# A minibinder for a DinB-like protein, edit by edit

The target is a DinB-like domain-containing protein from Riemerella anatipestifer, possibly a single domain of it. Its site combines aromatic and aliphatic side chains on helices, a polar patch rich in histidine, and several surrounding loops.

Target sequence: MRTEVLLQTLELQIKEAITTAEILKTKDSDYLTWKPQEHSWNILECVEHLNLYGDFYLPEFELKIKSSHTIPEADFKSGWLGGYFAKRILPNPKSKMRTAKSKNPINKNLDKSVLERFIYQQERFLELLNLSRSISLSRTKINISISKWIKLRLGDGFMFYVNHILRHLHQIEHLQQVYPNIEVCILE

The starting minibinder, 94 residues long: SKAEEFFKLFDELIALIENPKSTSKQILSKLKEWLKQYGILAEESTDKELQKQYLKRFDEVIEKLAERYPGFYGPDGFGLDGLNNFLKKAAAEN

A model of the two together, with the target as the first chain:
Amino acid sequence: MRTEVLLQTLELQIKEAITTAEILKTKDSDYLTWKPQEHSWNILECVEHLNLYGDFYLPEFELKIKSSHTIPEADFKSGWLGGYFAKRILPNPKSKMRTAKSKNPINKNLDKSVLERFIYQQERFLELLNLSRSISLSRTKINISISKWIKLRLGDGFMFYVNHILRHLHQIEHLQQVYPNIEVCILE
Amino acid sequence: SKAEEFFKLFDELIALIENPKSTSKQILSKLKEWLKQYGILAEESTDKELQKQYLKRFDEVIEKLAERYPGFYGPDGFGLDGLNNFLKKAAAEN
């Protein structure tokens, strides 16, 4: 894959995520905290879960991008491990999930500040994507484990991070579609 | 070979996870050795059939850890999250 095509694709997807979060900031608390079942997630919980991932991965991306002494490459090829993990996060009916229901990740009252934090994180990530144009996405490695033994190519790390966001945006989209609201009644 | 070491460490790790007398420290120590070998193969392996076997063994290790440690899986049901949480607890105990 062309490196620039990968980066532009990820940038577009993150800009769309930011737009989605900005629209969600205009919704009321009942909309954002609604869930179909006690053990499922509401919109704010999905967003805060994404924020916890960003809290882990964004510092690692920044450290490795800024400390890289590699030369940029015209093409990016996934490692076999990194491509596997990035693909497994995407919403795929054939992907096997280890839990039938997602547990509440936070167990706390959340407010719209989680959306502001998400937008801030994605604006930071866009900046990191731009900085990564000056280095190799293949030869720069990021750690995906606290043990420092499992490393991915930077480009695979980017795809893993963004694909995880897309998974939960799909979950949020589903919540929006099933939310009982006046708009559904009006369309009758 | 590096592949032989991977499979040897896998067998040893599974044996520790399945033995109810094994401590979490013993399991963690062997897990770190196996993950180091896994990381080497992630960078070097070009054999697609071996890569499938490495991925299968990764899934098996995660499955055995999840059987032994209730709540191992994170909210996404992704084994990597459970693995990171398990390793994080061990780092805090140092």
């Amino acid at each position: 894959m062309r490196t620039e095509v990968l980066l532009q694709t990820l940038e577009l997807q993150i800009k769309e995520a930011i737009t989605t979060a900005e629209i969600l900031k205009t919704k009321d608390s009942d909309y954002l905290t609604w869930k179909p079942q006690e053990h499922s997630w509401n919109i704010l919980e999905c967003v805060e879960h994404l924020n916890l991932y960003g809290d882990f991965y964004l510092p690692e991306f920044e450290l490795k991008i800024k400390s890289s002494h590699t030369i940029p490459e015209a093409d990016f090829k996934s490692g076999w491990l990194g491509g596997y993990f990035a693909k497994r996060i995407l919403p795929n009916p054939k992907s096997k999930m280890r839990t039938a229901k997602s547990k509440n990740p936070i167990n706390k009252n959340l407010d719209k500040s989680v959306l502001e934090r998400f937008i801030y994180q994605q604006e930071r990530f866009l900046e990191l994507l731009n900085l990564s144009r000056s280095i190799s996405l293949s030869r720069t490695k990021i750690n995906i484990s606290i043990s420092k033994w499992i490393k991915l190519r930077l480009g695979d790390g980017f795809m893993f991070y963004v694909n995880h966001i897309l998974r939960h945006l799909h979950q949020i989209e589903h919540l929006q579609q099933v939310y009982p609201n006046i708009e559904v009644c009006i369309l009758e | 070979s590096k592949a032989e070491e991977f499979f040897k460490l896998f067998d040893e790790l599974i044996a520790l996870i399945e033995n109810p007398k094994s401590t979490s420290k013993q399991i963690l120590s062997k897990l770190k050795e196996w993950l180091k070998q896994y990381g080497i193969l992630a960078e070097e392996s070009t054999d697609k059939e071996l890569q499938k076997q490495y991925l299968k063994r990764f899934d098996e290790v995660i499955e055995k850890l999840a059987e032994r440690y209730p709540g191992f899986y994170g909210p996404d049901g992704f084994g990597l999250d459970g693995l990171n949480n398990f390793l994080k607890k061990a780092a805090a105990e140092n």

At the start, binder helices 2 and 3 lie against target Trp80, Leu81 and Ile150. The following binder loop reaches target His49, Tyr53 and Arg167, and helix 4 runs beside target residues 144 to 146.

All structures and outcomes here are computed rather than measured, with each edit's effect inferred from a predicted interface. Each variant is compared with the parent sequence, meaning the best design up to that point.

## 1. Leu35Tyr

Leu35Tyr, in binder helix 2, is disfavored by the calculation. The leucine rests on target Ile150, whereas the tyrosine meets target Leu81 and Trp149. New contacts appear elsewhere, but along the same helix binder Lys36 leaves target Trp149, and binder Ala42 loses its backbone hydrogen bond to target Trp80. The larger ring may disturb how helix 2 sits.

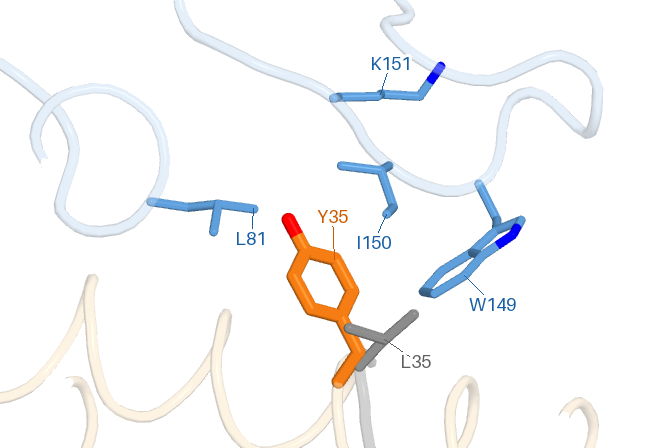
Leu35Tyr near target Leu81, Trp149 and Ile150, with the old binder laid onto the new pose, the old side chain gray, the new one orange and target residues blue. Throughout, dashed lines are the polar contacts of just the one model drawn; the description keeps to bonds found in a majority of the models.

## 2. Lys36Gln/Glu63Gln

The calculation disfavors Lys36Gln/Glu63Gln. Binder Lys36 in helix 2 lies against target Trp149, and binder Glu63 in helix 3 forms a salt bridge with target Arg98. Neither glutamine keeps a steady contact. Lysine suits an aromatic face and glutamate suits arginine, so either loss could be responsible.

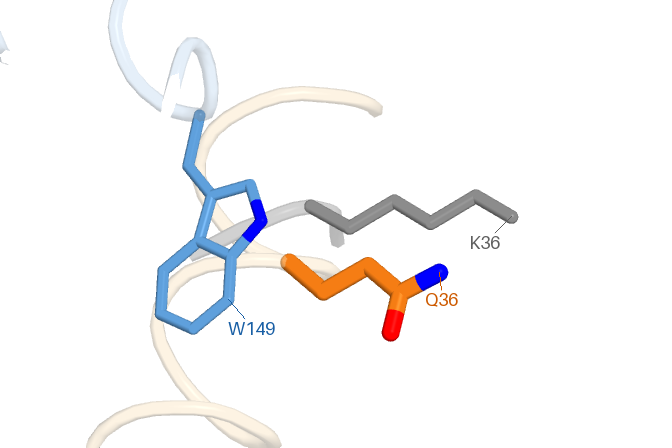
Lys36Gln beside target Trp149.

## 3. Tyr54Thr/Leu87Val

Tyr54Thr/Leu87Val makes little difference and is not kept. In binder helix 3, threonine still touches target Trp80, as the tyrosine does. In helix 4, leucine and valine alike only graze the target loop around Ser147. In this pose, the smaller pair seems to give up little.

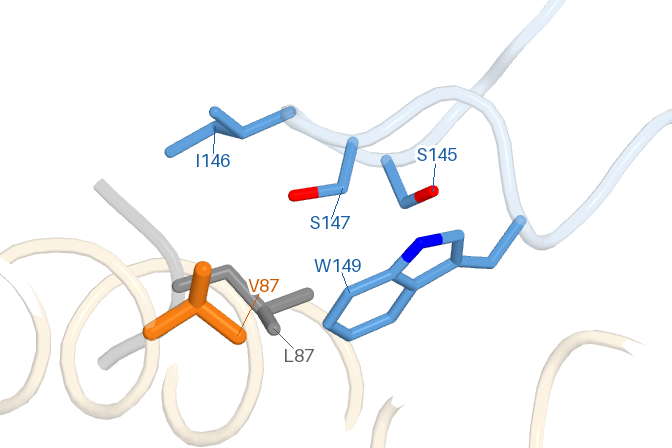
Leu87Val with target Ser145, Ile146, Ser147 and Trp149.

## 4. Phe78Ile

Phe78Ile, in the binder loop before helix 4, is disfavored. The phenyl ring nestles among target Phe85, Arg88, Ile89 and Phe160, of which isoleucine reaches only Ile89. Binder Asp76 also loses its salt bridge to target Arg167. Isoleucine appears to fill this largely hydrophobic patch less well, with no new contacts to compensate.

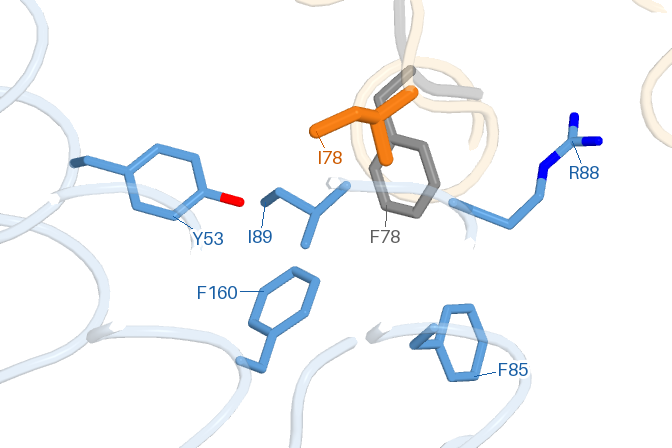
Phe78Ile among target Tyr53, Phe85, Arg88, Ile89 and Phe160.

## 5. Pro75Glu

In the same loop, Pro75Glu is disfavored by the calculation. Proline sits against target Trp41 and Pro105, and glutamate retains only Trp41. Farther away, binder Asn84 loses its hydrogen bond to the backbone of target Ile146. A rigid, nonpolar ring probably suits this surface, and the loop's shape, better than a flexible acid.

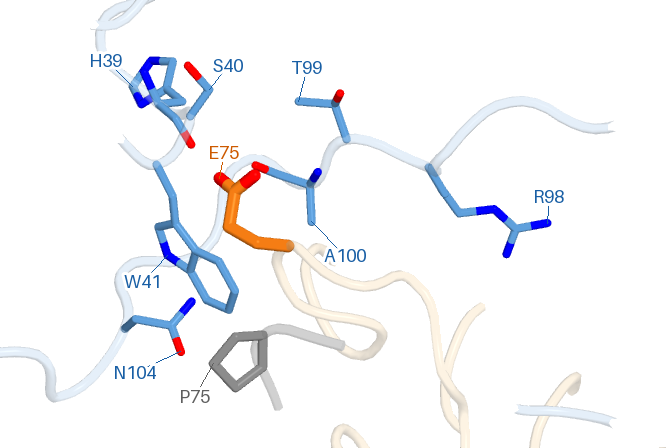
Pro75Glu near target His39, Ser40, Trp41 and Arg98.

## 6. Phe78Ser

Phe78Ser is strongly favored by the calculation, and this variant becomes the parent sequence. Serine gives up the ring's contacts around target Phe85 and Ile89 and lies against target Arg167. The pose shifts: binder Tyr38, Leu41 and Phe58 gain contacts with target Ile150, Trp80 and Ile146, respectively, while binder Leu35 and Ala42 part from target Ile150 and Trp80.

Since isoleucine here is disfavored, removing the ring is not enough. A small polar side chain may let the binder settle into an arrangement that neither hydrophobic residue encourages.

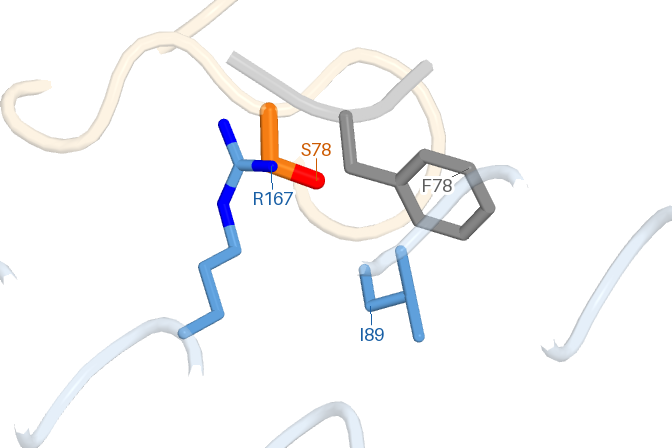
Phe78Ser with target Ile89 and Arg167, the old binder laid onto the new pose.

## 7. Leu41Met/Gln51Leu

The calculation strongly disfavors Leu41Met/Gln51Leu. Both original residues, in binder helices 2 and 3, touch target Trp80. The new leucine still does, but the methionine finds no steady partner, and binder Tyr54 also comes off the indole. Looser packing around that tryptophan may be the cost, though neither edit can be singled out.

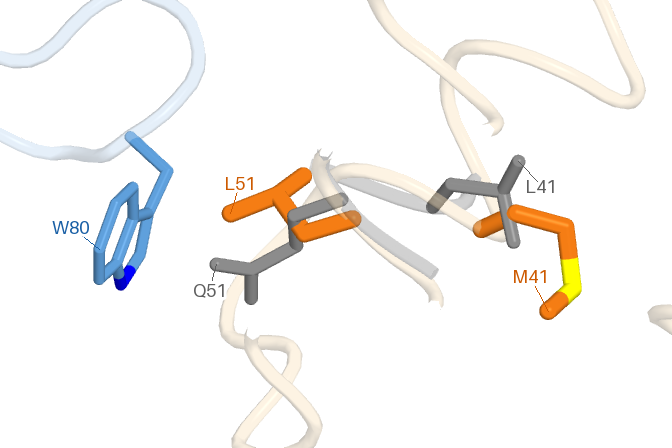
Gln51Leu and Leu41Met around target Trp80.

## 8. Leu35Met/Tyr54Arg

Leu35Met/Tyr54Arg is disfavored by a wide margin. Methionine settles on target Ile146, which the leucine only brushes. Arginine, however, loses the tyrosine's contact with target Trp80 and scarcely reaches target Leu81. Binder Leu41 leaves the tryptophan too, as binder Lys48 arrives. A charge beside this hydrophobic surface is a plausible cause, but the methionine may contribute.

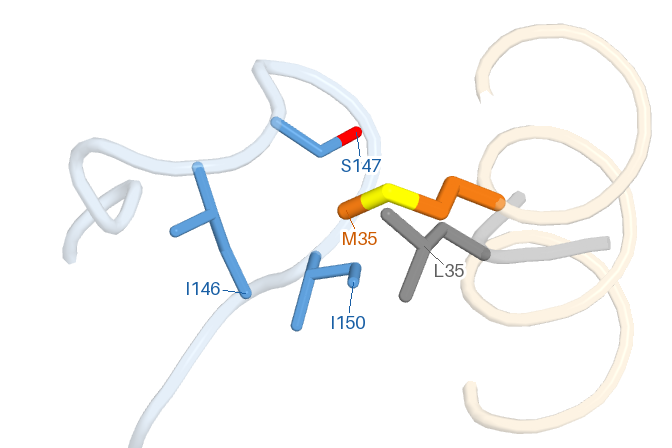
Leu35Met beside target Ile146, Ser147 and Ile150.

## 9. Tyr54Trp

Tyr54Trp, made alone, is strongly disfavored. Either ring contacts target Trp80, so the differences lie nearby: binder Ala42 replaces binder Leu41 on that residue, and binder Tyr38 loses target Ile150. The bulkier indole may push helix 2 out of position, although these modest changes do not fully explain so large an effect.

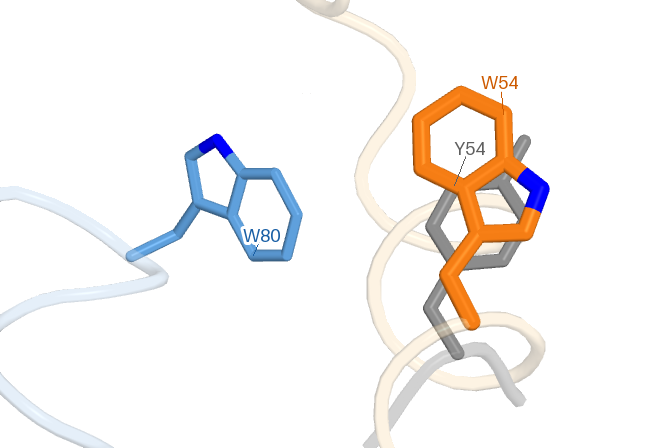
Tyr54Trp next to target Trp80.

## 10. Gly71Asp

The calculation is indifferent to Gly71Asp, so the parent sequence stands. This binder loop glycine hardly reaches target Lys101 and Ser102, whereas aspartate lies against them and hydrogen bonds to their backbone. Such bonds at the edge of a site may merely repay the cost of stripping water from a carboxylate.

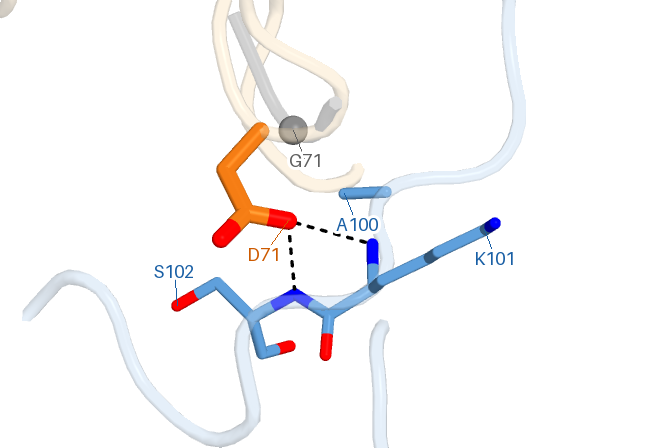
Gly71Asp with target Ala100, Lys101 and Ser102.

## 11. Phe58Val/Leu80Arg

Phe58Val/Leu80Arg is heavily disfavored by the calculation. In the parent sequence, Phe58 in helix 3 bridges target Phe85 and Ile146, while binder Leu80 in helix 4 covers target Phe85 and Ile89, former partners of binder Phe78. The variant cannot be placed reliably on the target, so its contacts are unknown. Shrinking one hydrophobic side chain and charging the other probably undermines the core of the interface, in unknown shares.

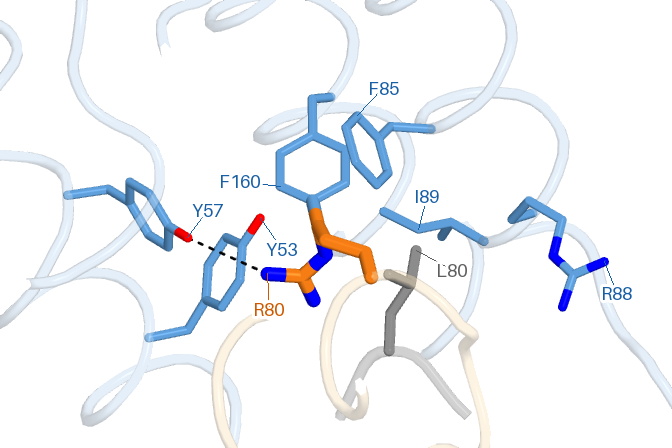
Leu80Arg with target Tyr53, Tyr57, Phe85, Arg88, Ile89 and Phe160.

## 12. Ala42Val/Pro70Ser

The pair Ala42Val/Pro70Ser is strongly disfavored. In helix 2, valine keeps the alanine's contact with target Leu81 and adds target Trp80, which binder Leu41 loses. In the loop, proline and serine both just skim target Lys101. Crowding by valine or a looser loop could matter, but the contacts leave the size of the penalty unexplained.

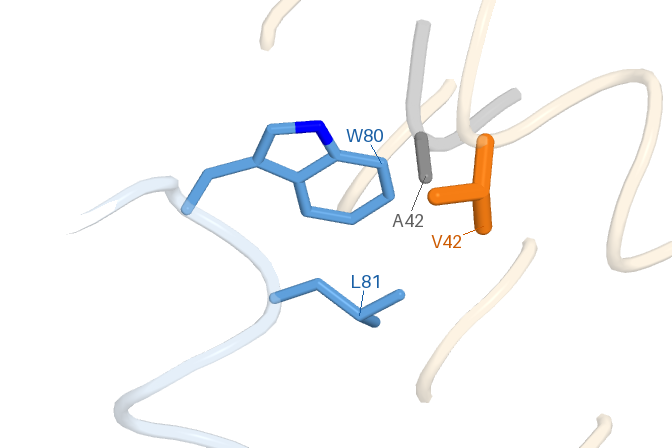
Ala42Val beside target Trp80 and Leu81.

## 13. Tyr38Leu/Leu87Ile

The calculation favors Tyr38Leu/Leu87Ile, and both edits join Phe78Ser in the parent sequence. In helix 2, the new leucine keeps target Leu81 but releases target Ile150, and binder Leu35 now rests on target Ser147 and Ile150. In helix 4, isoleucine meets target Ile146 just as leucine does.

The aliphatic side chains may fit together more comfortably, though neither edit is tested alone. Binder Leu41 also leaves target Trp80 here, so that loss by itself is unlikely to explain the earlier penalties.

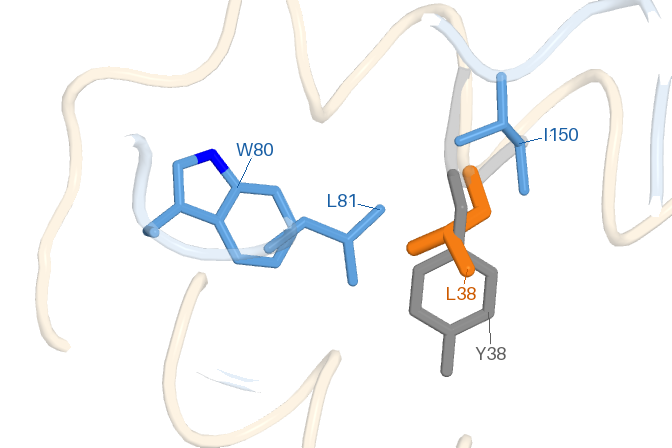
Tyr38Leu near target Trp80, Leu81 and Ile150.

## 14. Ser45Thr

Ser45Thr is neither favored nor disfavored, and serine stays. From the loop between binder helices 2 and 3, both residues touch target Trp80. Threonine adds a backbone hydrogen bond to it, as does binder Ala42, yet these extra bonds bring no clear computed benefit.

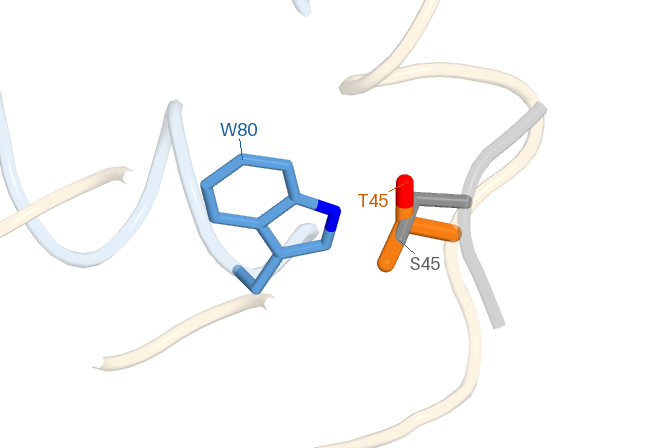
Ser45Thr next to target Trp80.

## 15. Glu5Leu

With Glu5Leu the outcome is essentially unchanged, and the edit is not carried forward. Neither side chain has a steady target contact from this spot in binder helix 1, which probably explains why exchanging a charge for a hydrocarbon matters so little.

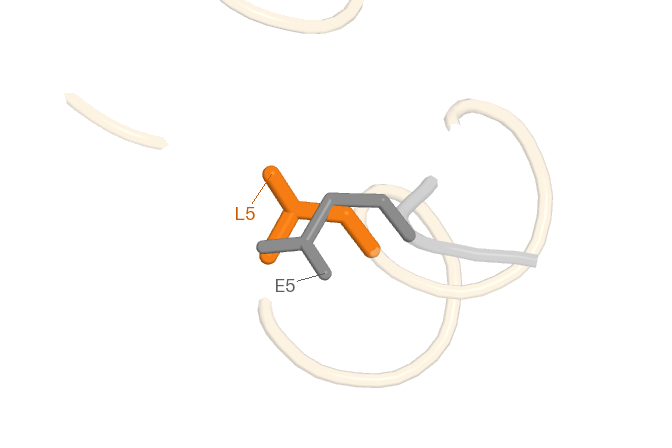
Glu5Leu, with no target residue close enough to be drawn.

## 16. Tyr54Leu/Asp81Tyr

The calculation strongly disfavors Tyr54Leu/Asp81Tyr. Binder Asp81, in helix 4, hydrogen bonds to target His49, Tyr53, His164 and His168. Tyrosine loses this network and simply leans on target His49, Tyr53 and Pro105, while binder Leu80 parts from target Ile89. Leucine at binder position 54 still touches target Trp80. Losing a compact carboxylate among hydrogen bond donors is the likelier cause, although position 54 is itself sensitive.

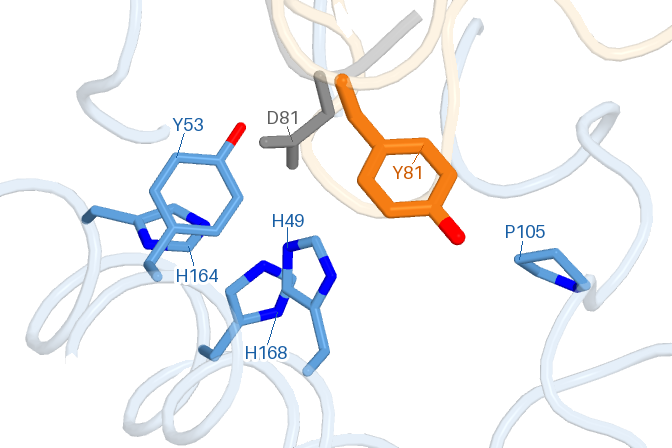
Asp81Tyr among target His49, Tyr53, Pro105, His164 and His168.

## What this target wants from a binder

The best design is variant 13, carrying Tyr38Leu/Phe78Ser/Leu87Ile. The calculation favors it strongly over the start, and its interface is predicted with confidence.

Final sequence: SKAEEFFKLFDELIALIENPKSTSKQILSKLKEWLKQLGILAEESTDKELQKQYLKRFDEVIEKLAERYPGFYGPDGSGLDGLNNFIKKAAAEN

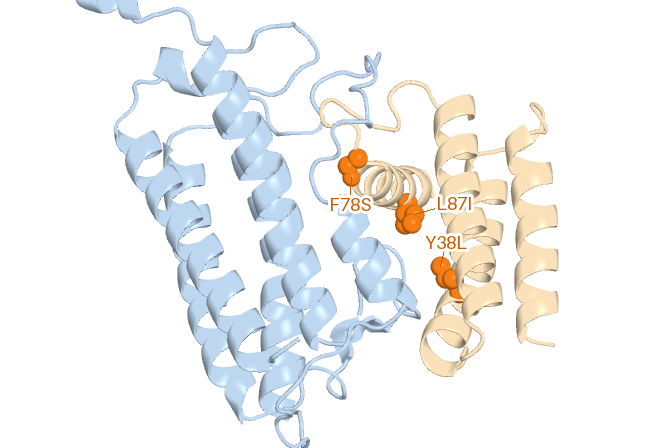
The whole final complex, with the target pale blue, the binder pale orange and the side chains changed by Tyr38Leu/Phe78Ser/Leu87Ile as orange spheres.

The predictions favor a broad hydrophobic face beside a polar anchor. At the center, binder Phe58 and Leu80 together cover target Phe85, Ile89 and Ile146. Aliphatic binder residues Leu35, Leu38 and Ile87 extend this surface to target Leu81 and the target loop from Ile146 to Ile150, while binder Gln51, Tyr54 and Leu55 surround target Trp80.

On the polar side, the favored design places acids at binder position 81, facing the target histidines and Tyr53, and at binder positions 76 and 59, paired with target Arg167 and Arg88. The latter acids are never edited, so their value is inferred from the structure alone. In the binder loop, the predictions prefer proline at 75 and, most clearly, a small serine over phenylalanine or isoleucine at 78.

They argue against larger rings at binder positions 35 and 54 and, from paired edits only, against shrinking Phe58, charging Leu80 or replacing Asp81 with an aromatic. Extra hydrogen bonds at the rim earn little, and what appears to count is how well the whole face sits on the target.